An arginine in a proline-rich loop, just ahead of a short helix, was the landmark of the binding site on coenzyme PQQ synthesis protein D from Nitrososphaerota. A 73-residue minibinder was modelled against this site. All structures and binding effects were predicted by computation, and none was measured.

Target sequence: MRLFRRRRPQLPTVSLEEALKMIPVKNPNTESTTTASGEMSVRLRMPRPRGVLQRLLPVPEFRTFILDKVGGFVWENIDGERNVREIANLLVRSFKMTREEAEISLLRYLQMLSTRGLIYLRVEMNREEDQRLNQRG

Starting binder sequence: QYMFSFYTREELEENYRIVSAAYEIYRKKGRGGAEFFREVEIDLKEAKKALEEGDLKEASELILEADYAFEQQ

Predicted structure:
Amino acid sequence: MRLFRRRRPQLPTVSLEEALKMIPVKNPNTESTTTASGEMSVRLRMPRPRGVLQRLLPVPEFRTFILDKVGGFVWENIDGERNVREIANLLVRSFKMTREEAEISLLRYLQMLSTRGLIYLRVEMNREEDQRLNQRG
Amino acid sequence: QYMFSFYTREELEENYRIVSAAYEIYRKKGRGGAEFFREVEIDLKEAKKALEEGDLKEASELILEADYAFEQQ
């Protein structure tokens, strides 16, 4: 499983509970397709330099990332509405992972995607708490 | 709002170095008008600050703006 491939994790400075409430959002400049082999190919349209960077460095129009089976499943379930906990629940059901394995591996994977510019982690950790408080009135 | 960075810190630092080097060459040769020099100098100064603060999205935008100014030269 590629989720355990990296040895240099960039752990969040927030608690696990706060991290699980974050909502991943795909970069709108991404396109994804499933290859003939069943892997997922995600392309990120790069900003195009127009000055000296264009002349001095070849800048690809796209960067391509190949996601394995589990990574592709995670990618397909990033919809800007599900939080990390909800995606971890899907992993537990689909891949017979323990909850701890799913949560830790997913957070590290999402951080990697974020570092690559493929996603952003939105903070909405108080939404469920606010709804509960409002309902008690 | 989305907070995306298309480049890693290492890539942004390299892009910053390239644009800064080009700016110094243009400045030494007097190649460009006052508005060009002012614009690029401001963008690069702010980009360096953004890199030091870890704001990679801001740094990326500023470096590309500085780079874009060279298109008109």

In the starting model, the binder's N-terminal loop lay across the target's strands and adjoining loops. Its first helix met target Val52, Leu53, Leu57 and Arg63, and its third ran along the loop bearing that arginine, Arg50. Each round made two replacements in the running best, initially the starting binder.

Round 1 combined M3I and F4Y in the N-terminal loop. Met3 had only grazed target Tyr120, whereas Phe4 had packed against target Lys26, Asn27, Pro28, Ile119 and Tyr120. The pair was predicted to reduce affinity relative to the running best. No reliable pose emerged. The added hydroxyl may have fitted poorly around position 4, although M3I could also have contributed.

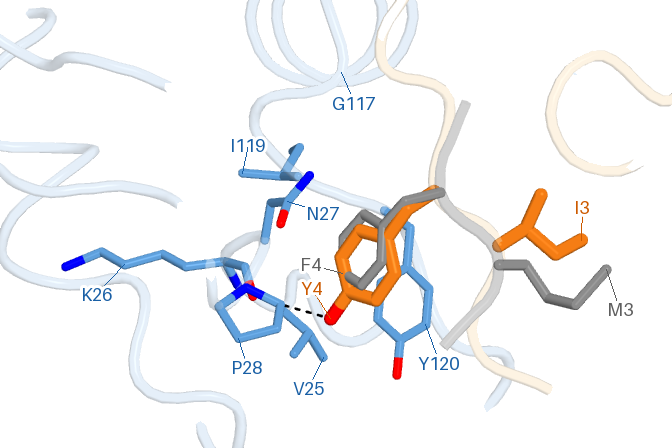
F4Y and M3I near target Lys26, Asn27, Pro28, Ile119 and Tyr120, with old side chains in gray, new ones in orange and target residues in blue. Only one of the repeated predictions is pictured each time, with dashes for its possible hydrogen bonds; the text counts only contacts that most of the models share.

Round 2 made E11L and I18H in the first helix. Glu11 had formed a salt bridge with target Arg63, and Ile18 had rested on target Leu53 and Leu57. With these replacements, predicted affinity fell steeply, and the binder could not be placed with confidence. Leucine cannot pair with arginine, and histidine is a polar partner for two leucines, so either change was a plausible cause.

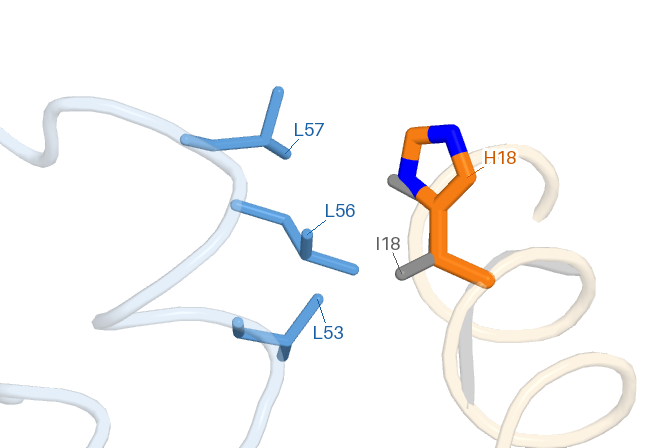
I18H beside target Leu53, Leu56 and Leu57, with the designs superposed.

Round 3 paired Y7L with E71D. Loop residue Tyr7 had covered target Met46 and Pro47, while Glu71, in the third helix, had packed and formed a salt bridge with target Arg50. The prediction was a large regression from the running best, with no dependable complex. Leucine lacks the flat ring that stacks well on proline, and aspartate may have held its charge too far from the arginine.

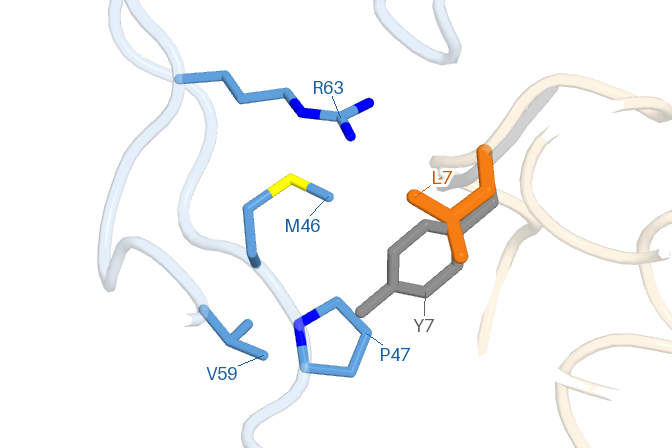
Y7L near target Met46, Pro47, Val59 and Arg63, with the designs superposed.

Round 4 introduced F4I and Y7S. Phe4 had sat among target Pro28, Ile119 and Tyr120, and Tyr7 over target Met46 and Pro47. The variant was classed as strongly affinity-reducing in the prediction. Its placement was uncertain, perhaps because the loop had given up much of its packing surface along with the two rings.

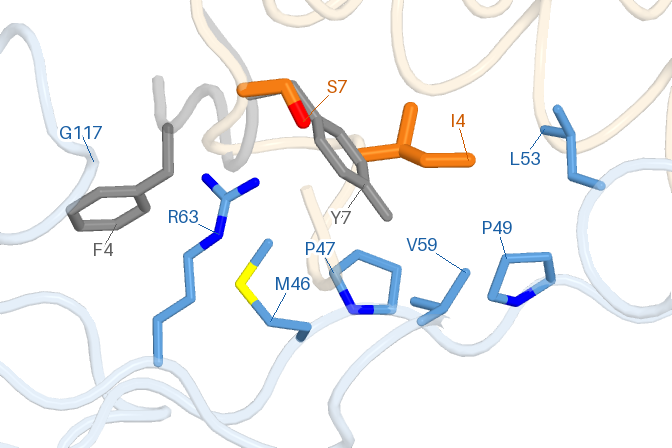
F4I and Y7S with target Met46, Pro47, Val59 and Gly117, shown with the designs superposed.

Round 5 tested F4Y again, now with N15D. Phe4 had contacted the patch around target Ile119, and Asn15, in the first helix, had leaned on target Leu53. Carrying both, the binder was expected to bind far worse than the running best. No credible pose was found. A charge beside leucine is costly to shield from water, which may have added to any penalty from the tyrosine.

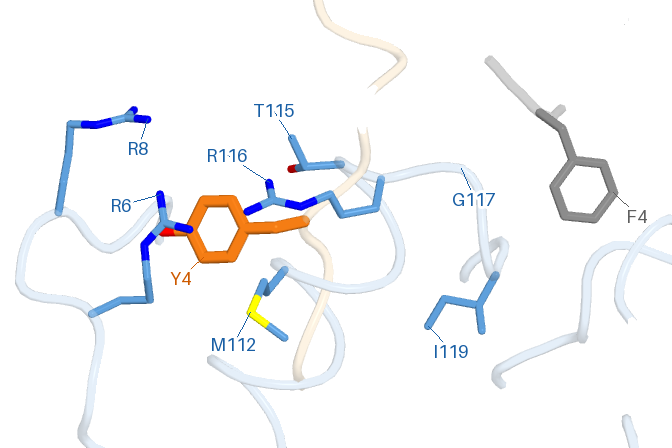
F4Y near target Thr115, Arg116, Gly117 and Ile119, with the designs superposed.

Round 6 brought F4L together with S5D. Next to Phe4 and its contacts around target Tyr120, Ser5 had brushed target Arg116 and Gly117. In predicted binding, the pair left the binder far inferior to the running best, without a well-defined complex. Leucine kept position 4 hydrophobic, so ring shape may have mattered, but the new aspartate could equally have disturbed the loop.

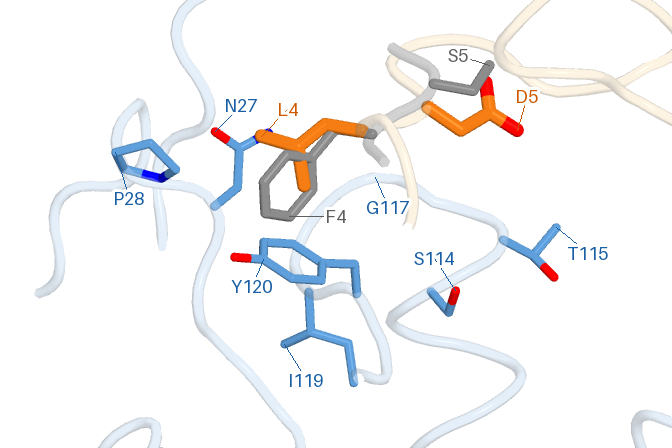
F4L and S5D near target Asn27, Pro28, Gly117, Ile119 and Tyr120.

Round 7 placed D67P and Y68N in the third helix. Asp67 had hydrogen-bonded to the target backbone from Arg50 through Leu53, and Tyr68 had lain against target Arg50. These replacements were predicted to reduce affinity greatly, and the pose became unreliable. A carboxylate suits the free backbone NH groups at the start of a helix, such as the target's here. Proline cannot cap them and probably strained the binder's own helix.

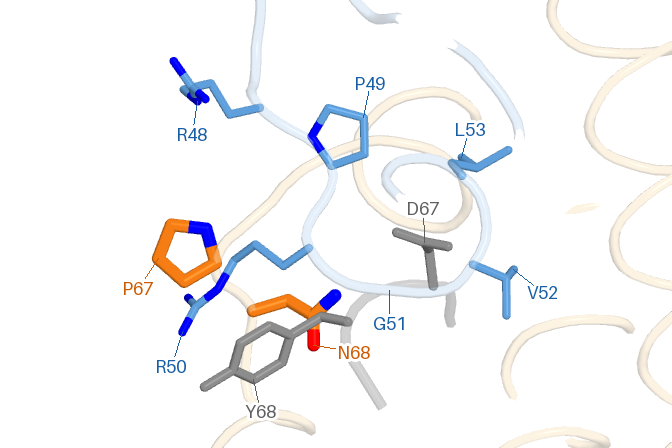
D67P and Y68N beside target Arg50, Gly51, Val52 and Leu53, with the designs superposed.

Round 8 made E11H and Y68R. Glu11 had paired with target Arg63, and Tyr68 had packed on target Arg50. Computed affinity dropped sharply, and no trustworthy placement remained. Removing an acid near one arginine and adding a positive charge near another probably made the binder a poorer match for this basic surface.

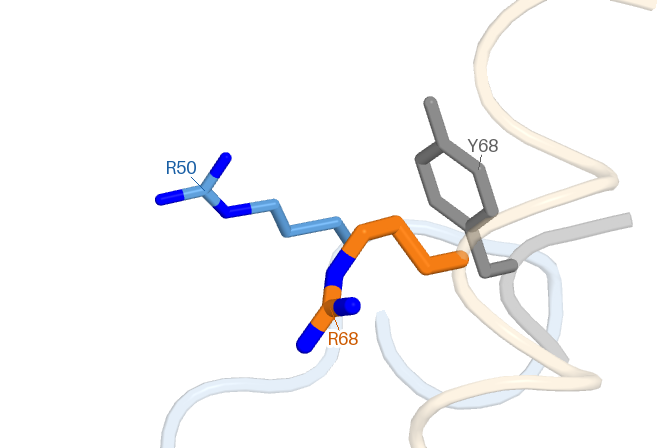
Y68R beside target Arg50.

Round 9 combined Y2I and F6E in the N-terminal loop. Tyr2 had made no lasting target contact, and Phe6 had packed on target Leu44, Met46 and Pro47. The prediction was a large improvement on the running best, and both replacements were carried forward. Glu6 kept that packing and added hydrogen bonds to target Asn27 and Asn29, while binder Tyr7 gained contact with target Val59. Glutamate seemed to suit a spot with a nonpolar wall for its stem and amides for its tip. Ile2 still had no steady contact, but its contribution was not isolated.

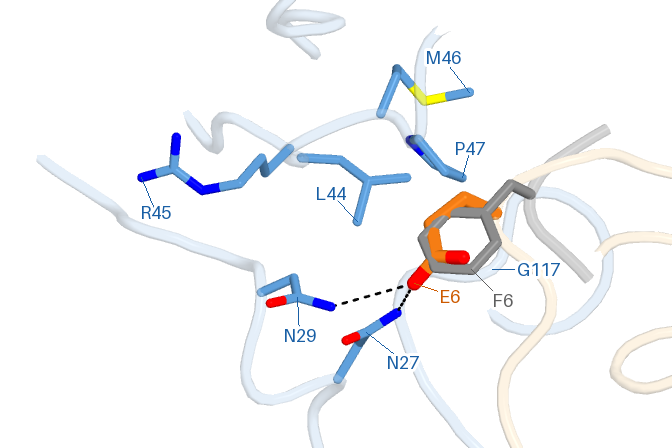
F6E among target Asn27, Asn29, Leu44, Met46 and Pro47.

Round 10 paired T8S with E71K. Thr8 had made only glancing contact with target Thr115, and Glu71 had held the salt bridge to target Arg50. The computed result placed the variant in the strongly affinity-reducing class. It had no convincing pose. Charge reversal next to an arginine was a likelier cause than the loss of a peripheral methyl group.

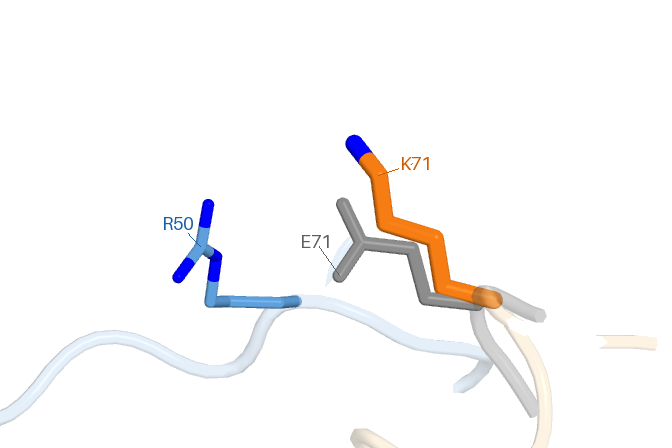
E71K beside target Arg50, with the designs superposed.

Round 11 introduced F70Y and E71Q near the binder's C terminus. Phe70 had rested on target Val52, and Glu71 on target Arg50. With this pair, the binder was predicted to bind much worse than the running best and could not be positioned reliably. Both changes nearly preserved shape, which suggested a chemical cause: the lost charge, a hydroxyl near valine, or both.

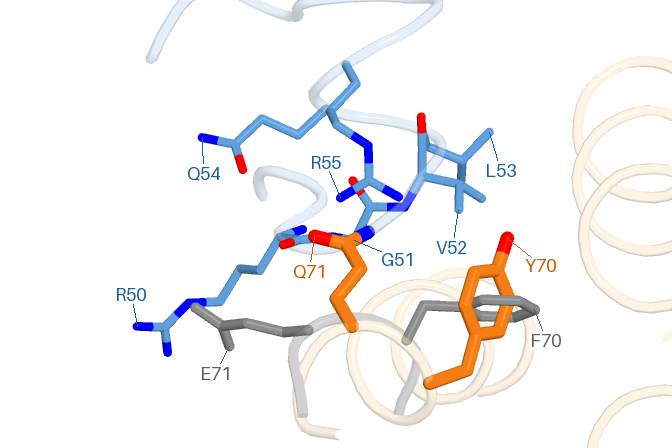
E71Q and F70Y near target Arg50, Gly51, Val52 and Arg55, with the designs superposed.

Round 12 tested E11Q with E71D. The two glutamates had formed salt bridges with target Arg63 and Arg50, respectively. The modelled binding was far inferior to that of the running best, and the complex was poorly defined. Neutralizing one acid and shortening the other may have weakened both ion pairs at once.

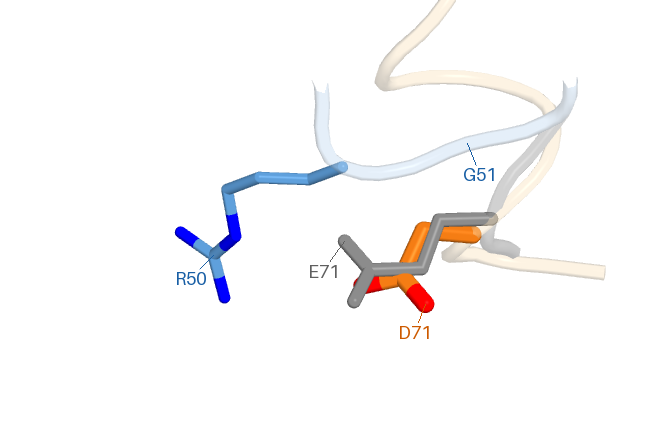
E71D near target Arg50 and Gly51.

Round 13 made L64R and E71F in the third helix. Leu64 had packed on target Pro47 and Pro49, and Glu71 had paired with target Arg50. Compared with the running best, the variant was predicted to have reduced affinity. Arg64 only skimmed Pro47, and Phe71 only skimmed Arg50 and Gly51. Binder Asp67 also lost its hydrogen bond to the Arg50 backbone, suggesting that the helix had loosened against the target loop.

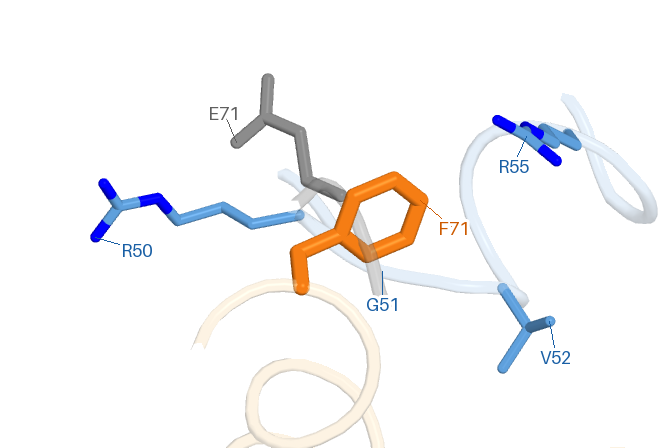
E71F near target Arg50, Gly51, Val52 and Arg55.

Round 14 combined M3S with E6F, a return to the original residue at position 6. Met3 had lightly touched target Tyr120, while Glu6 had bonded to target Asn27 and Asn29 and packed on Leu44, Met46 and Pro47. Predicted affinity fell a long way, and no secure pose was obtained. Phenylalanine cannot make those hydrogen bonds, so the result was consistent with Glu6 having contributed in round 9.

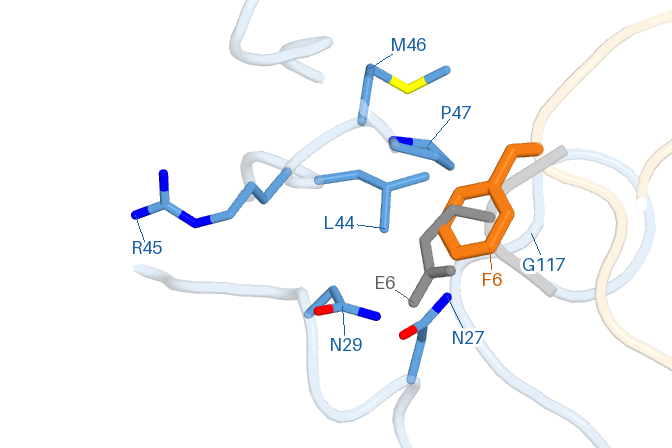
E6F among target Asn27, Asn29, Leu44, Met46 and Pro47.

Round 15 paired N15F with Y68Q. Asn15 had touched target Leu53, and Tyr68 had lain along target Arg50. The computed outcome was an improvement on the running best, and both replacements were retained. Phe15 reached target Leu57 as well as Leu53, and Gln68 maintained the packing on Arg50. Fuller coverage of the leucines was a plausible reason, in keeping with the decline when aspartate occupied position 15, although neither change was tested alone.

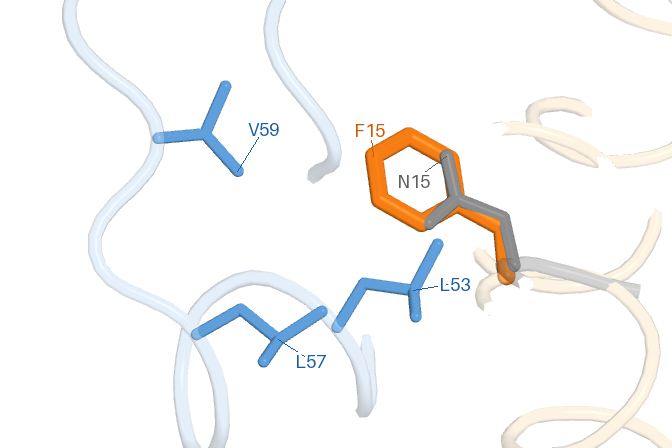
N15F against target Leu53, Leu57 and Val59.

Round 16 introduced D67G and F70H. Asp67 had capped the target backbone from Arg50 to Leu53, and Phe70 had covered target Val52. The pair was classed as strongly affinity-reducing by prediction. Neither new residue kept a steady contact, and the binder shifted, bringing its Phe15 onto target Val59 and its Ile18 onto target Leu56. As in round 7, loss of the cap offered an explanation, and the added contacts apparently did not compensate.

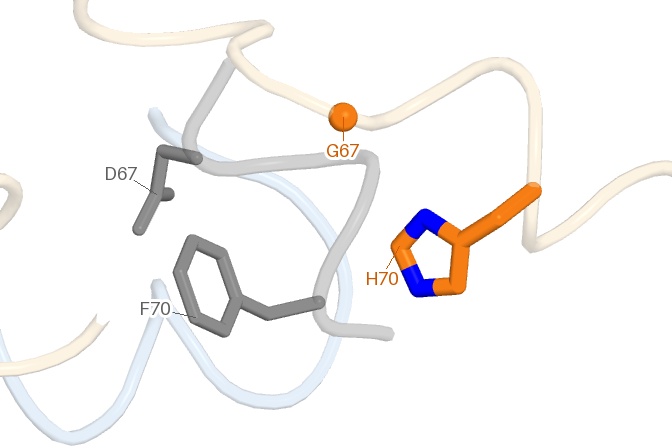
D67G and F70H with the designs superposed and no target residue close enough to be drawn.

Round 17 made M3S in the loop and E61D in the third helix. Neither Met3 nor Glu61 had a persistent target contact in the running best. Carrying the pair, the binder was predicted to bind better, and both replacements were kept. Ser3 just grazed target Tyr120, and Asp61 had no steady contact. Elsewhere, binder Ile2 gained packing on target Val25, and Glu71 gained packing on target Gly51 and a salt bridge with Arg55. The replaced residues' own contacts did not explain the gain, which may have been indirect. The result also pointed to E6F as the main liability in round 14.

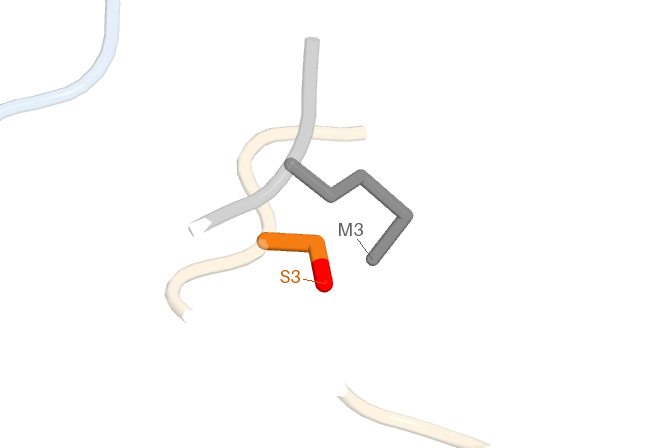
M3S with the designs superposed and no target residue close enough to be drawn.

Round 18 tested F4E with Y7L. Phe4 had by then packed on target Val25 as well as its original partners. Tyr7 had contacted target Met46, Pro47 and Val59 and hydrogen-bonded to the Pro47 backbone. The variant was far inferior to the running best in expected binding and lacked a reliable pose. It probably suffered from a charge in a largely nonpolar patch and from losing the tyrosine's ring and hydrogen bond.

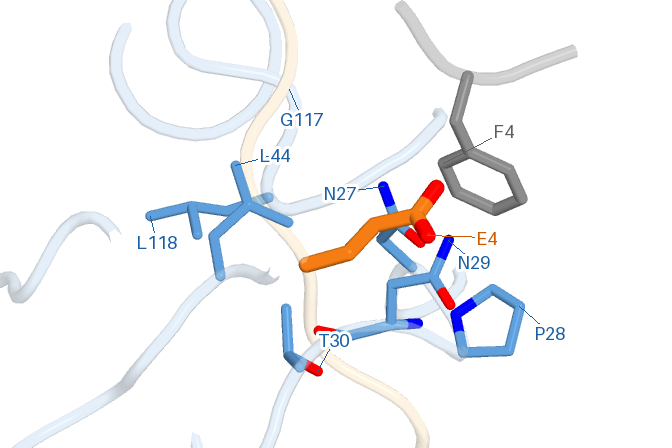
F4E near target Asn27, Pro28, Asn29, Leu44 and Gly117, with the designs superposed.

Round 19 placed E14K and I18K in the first helix. Glu14 had lain at the edge of target Leu57, and Ile18 had packed on target Leu53 and Leu57. The replacements were predicted to reduce affinity substantially, and no dependable complex emerged. Like histidine earlier, lysine at position 18 was probably too polar for the leucines, and the added positive charge may have been repelled by the basic target.

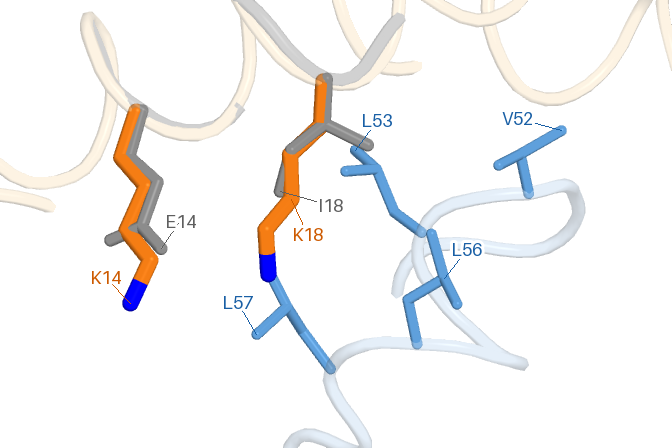
I18K and E14K near target Val52, Leu53, Leu56 and Leu57, with the designs superposed.

The best design overall came from round 17 and carried Y2I, M3S, F6E, N15F, E61D and Y68Q. It was predicted to bind far better than the starting binder, with a confidently modelled interface.

Final binder sequence: QISFSEYTREELEEFYRIVSAAYEIYRKKGRGGAEFFREVEIDLKEAKKALEEGDLKEASDLILEADQAFEQQ

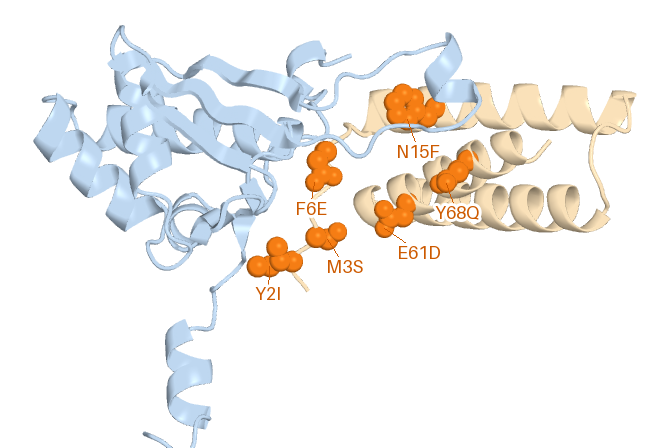
The final complex, with the target in pale blue, the binder in pale orange and the side chains that differ from the start as orange spheres.

Because replacements came in pairs, preferences at single positions remained inferences. In the binder's loop, the predictions favored aromatic rings at Phe4, against target Val25 to Pro28, Ile119 and Tyr120, and at Tyr7, against Met46, Pro47 and Val59. They favored glutamate at position 6, which in the final model bonded to target Asn27 while packing on Leu44, Met46 and Pro47. Binder Ile2 added packing on target Val25, Tyr120 and Arg122.

Along the helices, the predictions favored nonpolar side chains at binder Phe15, Ile18, Val19, Ala22 and Phe70 over target Val52, Leu53 and Leu57, and at Leu64 over Pro47 and Pro49, although positions 19 and 22 were never varied. Acids completed the interface: binder Asp67 capped the target backbone from Arg50 to Leu53, Glu11 paired with Arg63, and Glu71 packed on Arg50 while pairing with Arg55. Neutral glutamine was accommodated at position 68. The predictions disfavored removing those acids, shortening Glu71, substituting Phe4 or Tyr7, putting polar groups against the target's leucines, and bringing positive charge toward its arginines.